Mutating a nanobody against a bacterial DUF4402 protein

The target was a bacterial DUF4402 domain-containing protein, possibly a single domain of a longer chain.

Target sequence: MDVRFRVDESLVLQIETPVVDLGMIDPISKEMERRSAIMLTVFANTDWELVVKPSDDFISQNGDVIPINRLSLRVNGEDYVKMERDGVPLLKGGTTPEEGVPVNIDLRLKLTWDDVAGSYSTTLTFTLMRL

The binder was a nanobody (VHH) of 124 residues, numbered sequentially along the chain instead of by an antibody convention.

Starting sequence: QVQLQESGGGLVQAGGSLRLSCTVSGRIRSTVTMGWFRQAAGKGREFVAAMYWINGATYHTDSVKGRFTISKDSAKNTMYLQMNSLKPEDTAVYYCAHSRFLDYYMREEKVDNWGQGTQVTVSS

The predicted pose of the binder on its target:
């Protein structure tokens, strides 16, 4: 008697922090850091890469622009990496334990005196891709 | 750069115990997998056990499960392999391994850094 079955590939990204508000930032300080700003968990039974991409530069409601490369990300205490308009890779791996792989992201934002006062936002999209 | 040095190998009777140590010099980043491989004479290097450094989650191959335990002391930058109920077939050179590829079990081709190896010999 033969016993046959298939195991499907599974690749799941859980996001615990849908909104990050860095608050009011004085440009004289020139820099703001938010530790544990974004918390994710990866579950996989296949090889994967996690990437992040912004929707645009930081745009104010008045149309003022702060370039996205003013934002840097640090994954799980690694080194800071500048965000790019086309996105940046964060991590890669294979099969995870049942509890998943935690991904803790610190954010760092640089401002200059020349930045126009306003309320700025962007959307970060995290994509978990099969390798 | 990460540099790895094993210690604790030796000759032991079947049924005995040994604890291997892997001391890591340089900075261990949290998003790595650390592990142990072994190579018996005339054979390829095979995976034994691994640990995600960030949360301590571990994996052991079936042949050592229940007998070997991987652990760490983060303050000393040291990973351990506690080897109990040793069998002659556990005789091998044991290697410490480090990888930035986050695998629940390590694959040899994904390893970034190897130690020099430590001989474990189990006599009957």
């Amino acid at each position: 008697m033969d016993v046959r079955f298939r195991v499907d590939e599974s690749l799941v990204l859980q996001i615990e922090t849908p909104v990050v508000d860095l608050g009011m930032i004085d440009p004289i300080s020139k820099e703001m850091e938010r530790r544990s700003a974004i918390m994710l968990t990866v579950f996989a039974n296949t090889d994967w890469e996690l990437v992040v991409k912004p929707s645009d530069d930081f745009i104010s409601q008045n149309g003022d622009v702060i370039p996205i490369n003013r934002l840097s990300l640090r994954v799980n205490g690694e080194d800071y990496v500048k965000m790019e308009r086309d996105g940046v890779p964060l991590l890669k791996g294979g099969t995870t334990p049942e509890e998943g792989v935690p991904v803790n992201i610190d954010l760092r934002l640089k401002l200059t005196w020349d930045d126009v006062a306003g309320s700025y936002s962007t959307t970060l999209t995290f994509t978990l891709m099969r390798l | 750069q990460v540099q790895l040095q094993e210690s604790g190998g030796g000759l032991v009777q079947a049924g005995g115990s040994l604890r291997l140590s892997c001391t890591v010099s340089g900075r261990i980043r949290s998003t790595v997998t650390m592990g142990w491989f072994r190579q018996a004479a005339g054979k390829g290097r095979e995976f034994v056990a691994a640990m995600y450094w960030i949360n301590g989650a571990t994996y052991h191959t079936d042949s050592v499960k229940g007998r070997f335990t991987i652990s760490k002391d983060s303050a000393k930058n040291t990973m351990y392999l506690q080897m109990n109920s040793l069998k002659p077939e556990d005789t091998a050179v044991y290697y410490c391994a480090h990888s930035r590829f986050l695998d629940y079990y390590m694959r040899e081709e994904k390893v970034d850094n190897w130690g020099q190896g430590t001989q474990v010999t189990v006599s009957s």

The site on the target combined strand residues, including Leu91, Lys92 and Val101, with loops carrying Asp47, Asn76 to Asp79, and Gly94 to Pro97. In the starting model, the binder's CDR1 faced the acidic loop around Glu78, CDR2 lay against Pro97 and Pro102, and CDR3 ran along the stretch from Leu91 to Pro97. Every structure and every effect on binding described here was computed from a model, and none was measured. Each candidate was built on the baseline, meaning the best design up to that point, and compared with it.

1. The Arg107 to Asn variant was expected to bind the target less tightly than the baseline. Arg107, in the binder's CDR3, had formed a salt bridge with the target's Asp47. With Asn there, the model could not place the nanobody reliably, so no new contacts could be read. Asn is shorter and uncharged, which suggested that reaching Asp47 with a positive charge helped hold this loop in place. Arg107 was kept.

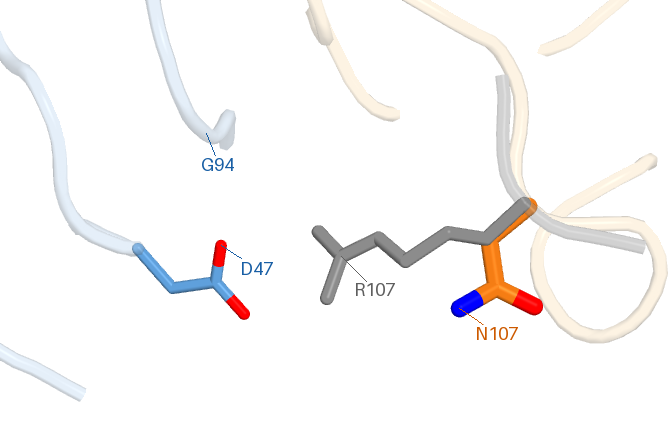
Arg107 to Asn beside the target's Asp47 and Gly94, with the old side chain in gray, the new one in orange and target residues in blue. Dashes in these pictures mark polar contacts in a single prediction; the description keeps to bonds found in a majority of the models.

2. In the Arg29 to Asn variant, the predicted interaction with the target was preserved. Arg29, in CDR1, had rested against the target's Glu78 and formed salt bridges with Glu78 and Asp79. Asn gave up the charge pairing but still lay against Glu78. Those salt bridges apparently contributed little, as often happens where water competes for charged groups. The baseline was unchanged.

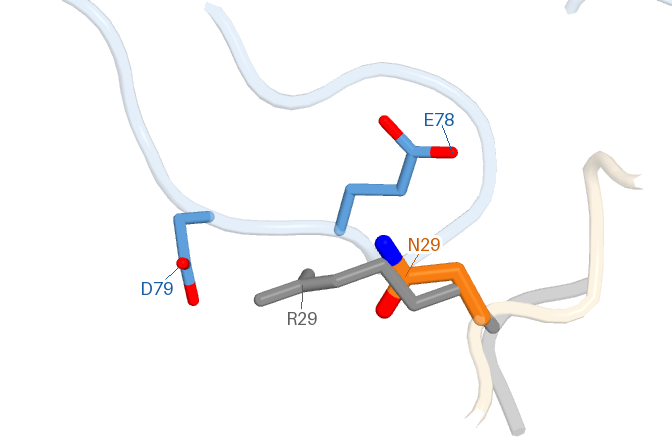
Arg29 to Asn, shown with the target's Glu78 and Asp79.

3. The Leu102 to Arg candidate was assessed, and the computed verdict was strongly detrimental. The binder's Leu102, in CDR3, had packed against the target's Leu91 while its backbone hydrogen-bonded to the backbones of Lys92 and Gly94. The variant had no dependable binding geometry. A long, charged side chain was probably a poor fit for this nonpolar spot and may have disturbed the backbone pairing too. The mutation was dropped.

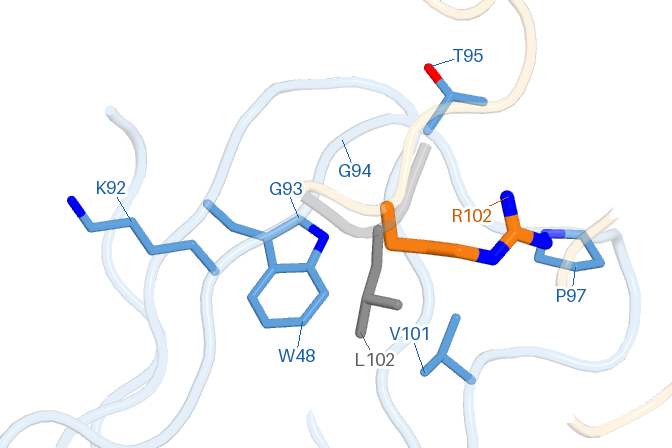
Leu102 to Arg among target residues including Trp48, Lys92, Gly94 and Val101.

4. For binding to the target, Phe101 to Gln was predicted to be highly detrimental. The ring of this CDR3 residue had lain across the target's Asp47, Lys92, Gly93 and Gly94. With Gln, the nanobody's position on the target became uncertain. Glycines leave the backbone exposed as a shallow surface that a flat ring can cover, and a flexible polar side chain likely could not do the same. Phe101 stayed.

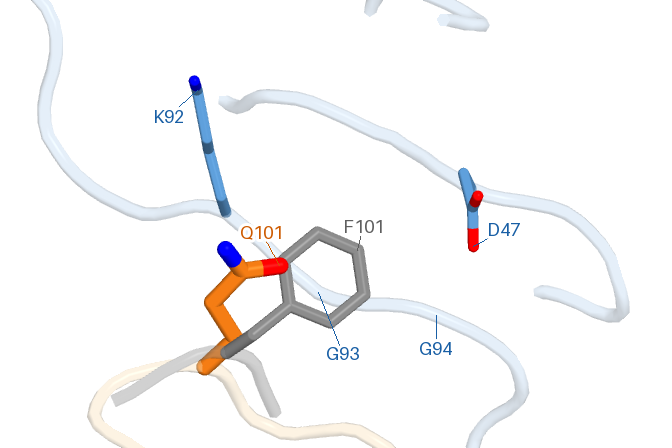
Phe101 to Gln, shown with the target's Asp47, Lys92, Gly93 and Gly94.

5. The variant combining Thr31 to Lys with Tyr105 to Asn was expected to bind more weakly than the baseline. Thr31, in CDR1, had hydrogen-bonded to the target's Glu78 and packed against Leu91, whereas Tyr105, in CDR3, had only grazed Thr95. No reliable complex emerged. Thr31 had more contact to lose, and Lys may have been awkward beside Leu91, but the two effects could not be separated. Neither mutation was kept.

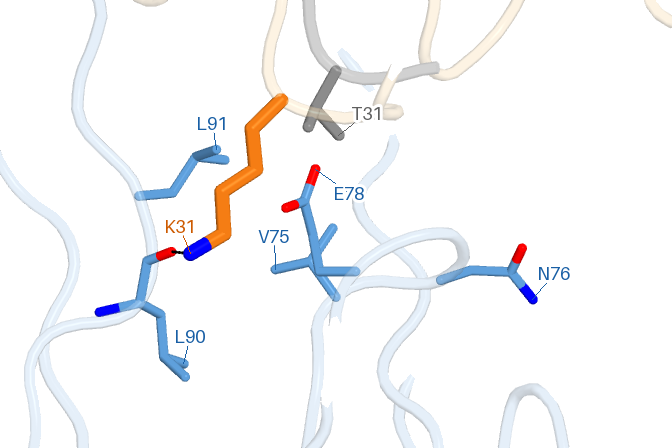
Thr31 to Lys near the target's Val75, Asn76, Glu78 and Leu91.

6. In the variant with Ile54 to Val and Asp103 to Ser, the modelled interaction was weakened. Ile54, in CDR2, had packed against the target's Asn76 and Pro102, but the shorter Val made no lasting contact. The binder's Ala57 also lost touch with Pro97. In CDR3, Ser103 merely brushed Gly94 and Thr95, as Asp had. Lost reach in CDR2 seemed the likelier cause, though it was not tested alone. The baseline stood.

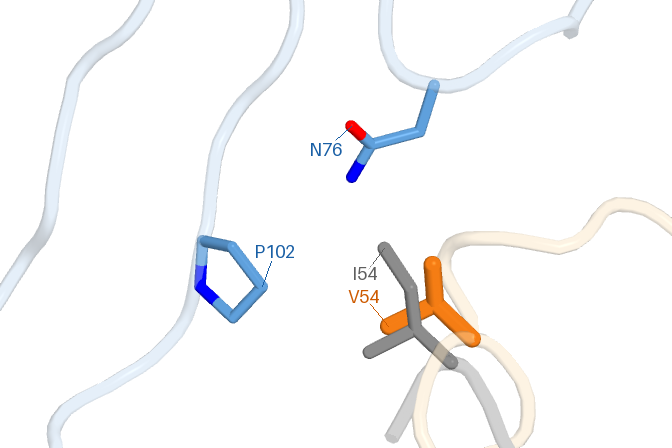
Ile54 to Val, shown with the target's Asn76 and Pro102.

7. Leu102 to Tyr was evaluated and came out as detrimental to predicted binding. Tyr retained the packing on the target's Leu91 and the backbone bonds to Lys92 and Gly94, and it also reached Val101. The binder's Asp103 gained contact with Gly94 and a hydrogen bond to the Thr95 backbone, while Ala57 left Pro97. These contacts did not readily explain the decline. Together with the Arg result, it suggested that this position preferred a compact, nonpolar side chain. Leu102 was retained.

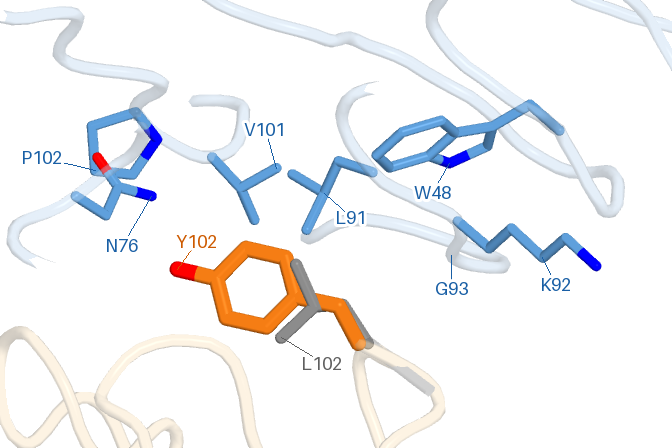
Leu102 to Tyr among target residues including Trp48, Leu91, Lys92 and Val101.

8. For binding to the target, Arg29 to Phe was computed to be beneficial. Like Asn before it, Phe lost the salt bridges to the target's Glu78 and Asp79 while still packing on Glu78. The binder's Arg27 also lost its hydrogen bond to the Gly77 backbone. No added contact accounted for the gain. Since Asn had been neutral, removing the charge was not enough, and the ring may have covered the nonpolar stem of Glu78 better or steadied CDR1. This candidate became the baseline.

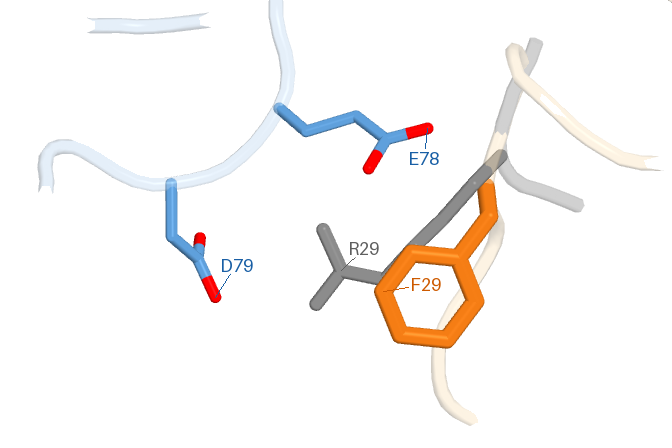
Arg29 to Phe, shown with the target's Glu78 and Asp79.

9. The Ala57 to Ile variant was expected to bind about as well as the baseline. Ala57, in CDR2, had touched the target's Pro97, and the larger Ile extended that contact to Glu99. However, the binder's Ile54 came away from the target's Pro102. One contact seemed to have been traded for another, so Ala57 was left in place.

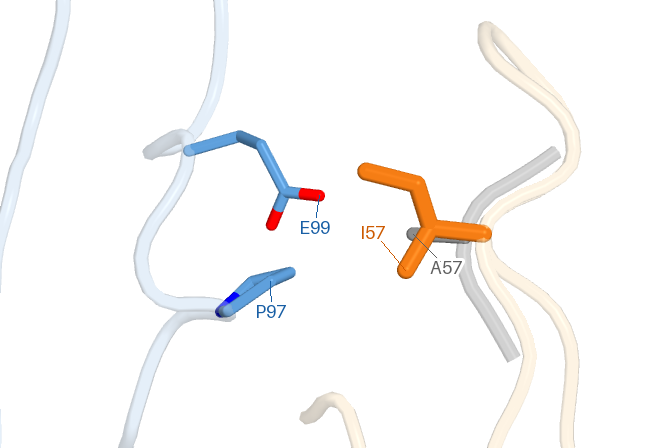
Ala57 to Ile beside the target's Pro97 and Glu99.

10. In the variant with Leu102 to Lys and Tyr104 to Phe, the predicted interaction was greatly weakened. Leu102 had packed on the target's Leu91. Tyr104, also in CDR3, had packed on Thr96 and Pro97 and paired its backbone with that of Thr95. The model found no convincing placement for the variant. Phe removed only a hydroxyl, whereas Lys repeated the positive charge that had fared badly with Arg, making position 102 the stronger suspect. Both mutations were discarded.

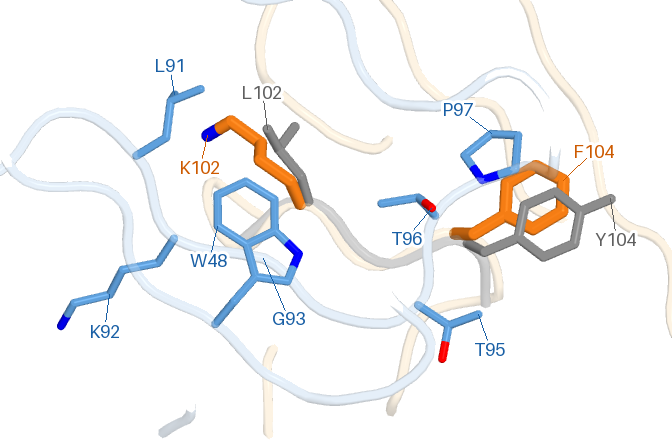
Leu102 to Lys and Tyr104 to Phe, with target residues including Trp48, Leu91, Thr95 and Pro97.

11. The candidate with Arg100 to Lys and Tyr104 to Thr received a computed verdict of inconsequential. In the current baseline, Arg100 of CDR3 formed a salt bridge with the target's Glu78, whereas Lys only skimmed Lys92. Thr104 kept the backbone bond to Thr95 and packed along Thr95, Thr96 and Pro97. The binder's Asp103 gained contacts with Gly94 and Thr95, but Ser30 and Thr31 lost backbone hydrogen bonds to Glu78, and Ala57 left Pro97. Gains and losses may have cancelled, and position 104 evidently could manage without a ring. The baseline was unchanged.

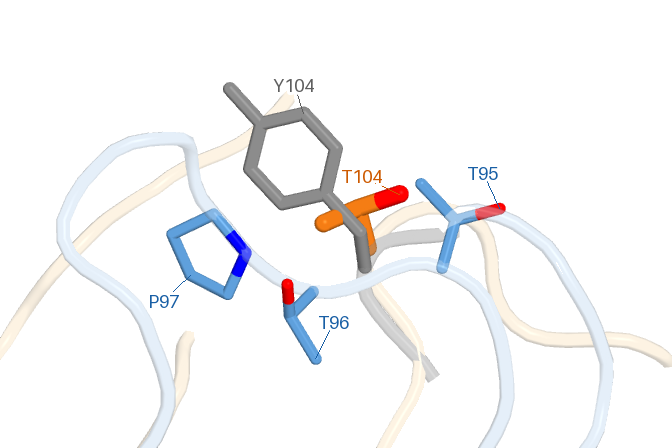
Tyr104 to Thr along the target's Thr95, Thr96 and Pro97.

12. For binding to the target, Thr31 to Asn together with Ile54 to Leu was predicted to be beneficial. In this baseline, Thr31 had hydrogen-bonded to the target's Asn76 and Glu78 and packed on Leu91. Asn kept those contacts, added a hydrogen bond to the Val75 backbone, and sat more closely against Asn76 and Glu78. Leu54 touched Asn76 and Pro102 as Ile had, while the binder's Tyr52 lost its bond to the Thr95 backbone. An amide, able to donate and accept hydrogen bonds, plausibly suited this polar loop, although neither mutation was tested alone. Both were carried into the new baseline.

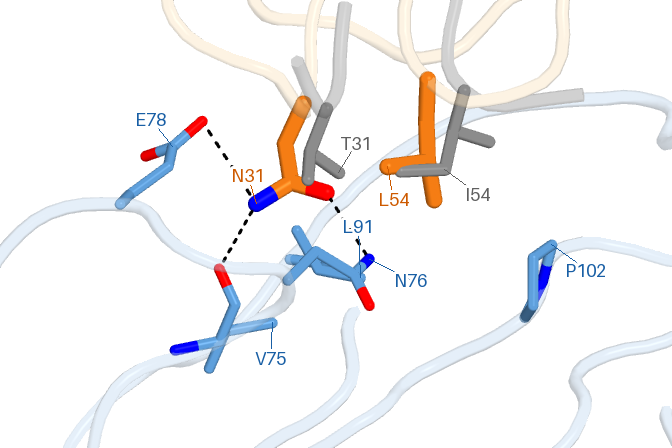
Thr31 to Asn and Ile54 to Leu, shown with the target's Val75, Asn76, Glu78, Leu91 and Pro102.

13. The variant with Arg100 to Asn and Phe101 to Trp was expected to bind far less tightly than the baseline. Asn100 lost the salt bridge to the target's Glu78 and hardly touched Lys92. Trp101 still covered Asp47, Lys92 and Gly93, but reached Leu131 in place of Gly94. The binder's Ser30 lost its bond to the Asn76 backbone, while Tyr52 regained its bond to Thr95. Candidate 11 had lost the same salt bridge without a net penalty, so the larger ring or the complete removal of positive charge may have mattered more. Neither mutation was kept.

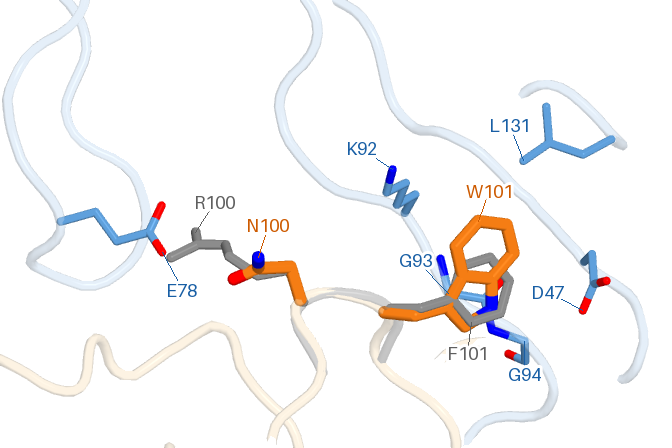
Phe101 to Trp and Arg100 to Asn, with target residues including Asp47, Glu78, Lys92 and Leu131.

14. In the variant with Phe29 to Val and Asn31 to Phe, the modelled interaction was sharply weakened. Val29 packed on the target's Asn76 and Glu78. Phe31 spread over Val75, Asn76, Leu91 and Pro102 to Asn104 and made a backbone bond to Asn76, but the side-chain hydrogen bonds of Asn were gone. The binder's Ser30 lost bonds to Asn76 and Glu78, and Leu54 left Asn76, although Asp103 gained a bond to Thr95. Broader packing apparently could not make up for the disrupted polar network, and losing the Phe29 ring may have added to the cost. The baseline stood.

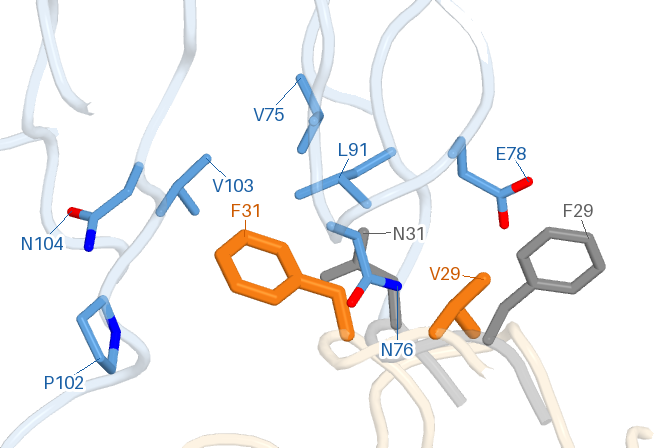
Asn31 to Phe and Phe29 to Val, with target residues including Asn76, Glu78, Leu91 and Pro102.

15. The candidate with Tyr104 to Leu and Tyr105 to Lys was assessed, and the predicted verdict was beneficial. Leu104 kept the backbone bond to the target's Thr95 and the packing on Pro97, though not on Thr96. Lys105 lay against Thr95, where Tyr had made no consistent contact. Elsewhere, the binder's Asn55 gained a hydrogen bond to Glu99 and Leu102 reached Trp48. Less favorably, Phe101 left Gly94, and Asp103 came near the like-charged Asp47. Replacing the two bulky rings may have let CDR3 settle better, but the credit could not be divided. This candidate became the baseline.

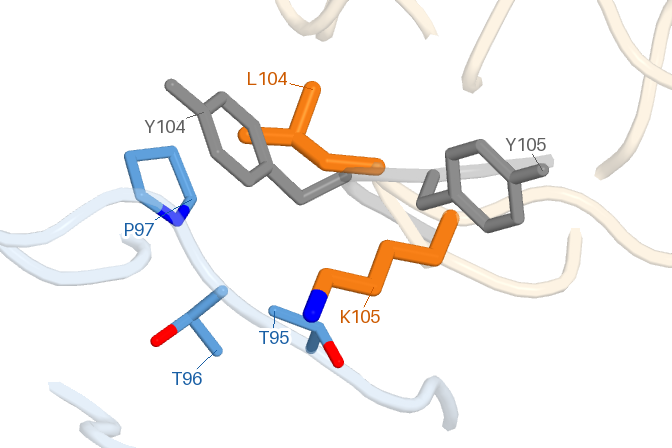
Tyr104 to Leu and Tyr105 to Lys beside the target's Thr95, Thr96 and Pro97.

16. For binding to the target, Arg100 to Tyr combined with Asp103 to Leu was computed to be detrimental. Tyr100 gave up the salt bridge to the target's Glu78 and only brushed Lys92. Leu103 removed the like-charge approach to Asp47 and packed on Gly94 and Thr95, but lost Asp's hydrogen bond to the Thr95 backbone. The binder's Phe101 regained Gly94, while Asn55, Ala57 and Leu102 lost their contacts with Glu99, Pro97 and Trp48, respectively. Any relief from repulsion seemed to be outweighed by these losses. Both mutations were dropped.

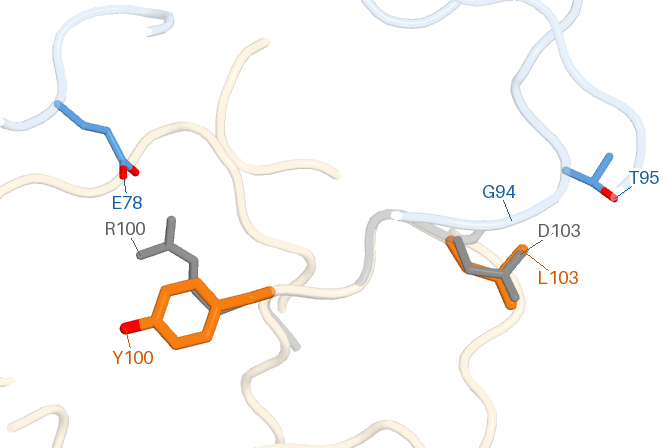
Asp103 to Leu and Arg100 to Tyr, shown with the target's Glu78, Gly94 and Thr95.

17. The Ser30 to Glu variant was expected to bind about as tightly as the baseline. Ser30, in CDR1, had hydrogen-bonded to the target's Glu78 and to the backbone of Asn76. Glu kept only the bond from its own backbone to Glu78, and packed against that residue. The new packing may have offset the lost bonds, and the extra negative charge brought no evident penalty. Ser30 was retained.

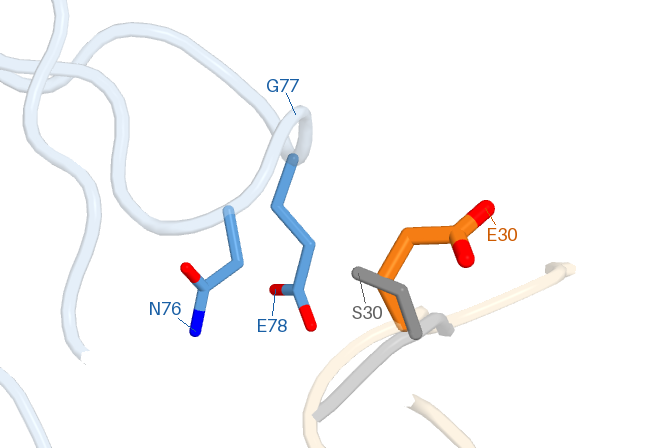
Ser30 to Glu near the target's Asn76, Gly77 and Glu78.

The best design overall was candidate 15, which carried Arg29 to Phe, Thr31 to Asn, Ile54 to Leu, Tyr104 to Leu and Tyr105 to Lys. It was predicted to bind far better than the starting nanobody, and its interface was modelled with confidence.

Final sequence: QVQLQESGGGLVQAGGSLRLSCTVSGRIFSNVTMGWFRQAAGKGREFVAAMYWLNGATYHTDSVKGRFTISKDSAKNTMYLQMNSLKPEDTAVYYCAHSRFLDLKMREEKVDNWGQGTQVTVSS

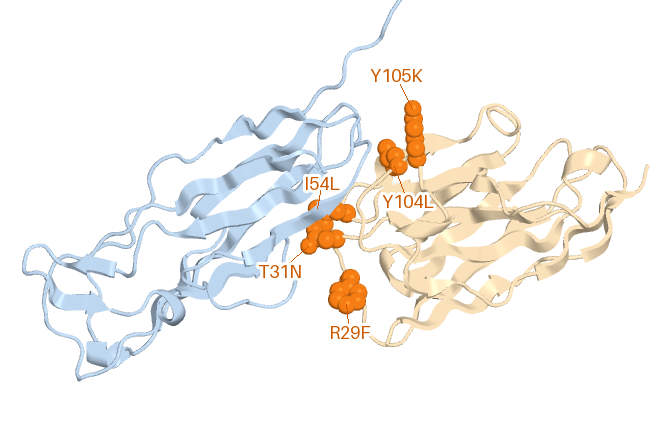
The whole final complex, with the target in pale blue, the binder in pale orange and the side chains that differ from the start as orange spheres.

The predictions favored a binder anchored by CDR3 along the target's Leu91 to Pro97 stretch, with backbone hydrogen bonds to Lys92, Gly94 and Thr95. On the binder, this called for Phe101 to cover the flat surface around Gly93, a compact nonpolar Leu102 against Leu91 and Trp48, and Arg107 to pair with Asp47. Position 104 accepted smaller side chains that preserved its backbone bond, and Leu did best there alongside Lys105. Candidates that kept a positive charge at position 100 fared better, though it was never changed alone.

At the target's acidic loop, the predictions favored a Phe ring at binder position 29 and a small hydrogen-bonding residue at 31, best of all Asn, paired with a Leu54 long enough to reach Asn76. Positions 30 and 57 tolerated the changes tried without gain. The mutations to avoid were charge or a bulky ring at 102, Gln at 101 and Asn at 107. On the less certain evidence of paired mutations, Lys or Phe at 31, Val at 54 and Trp at 101 also looked unfavorable.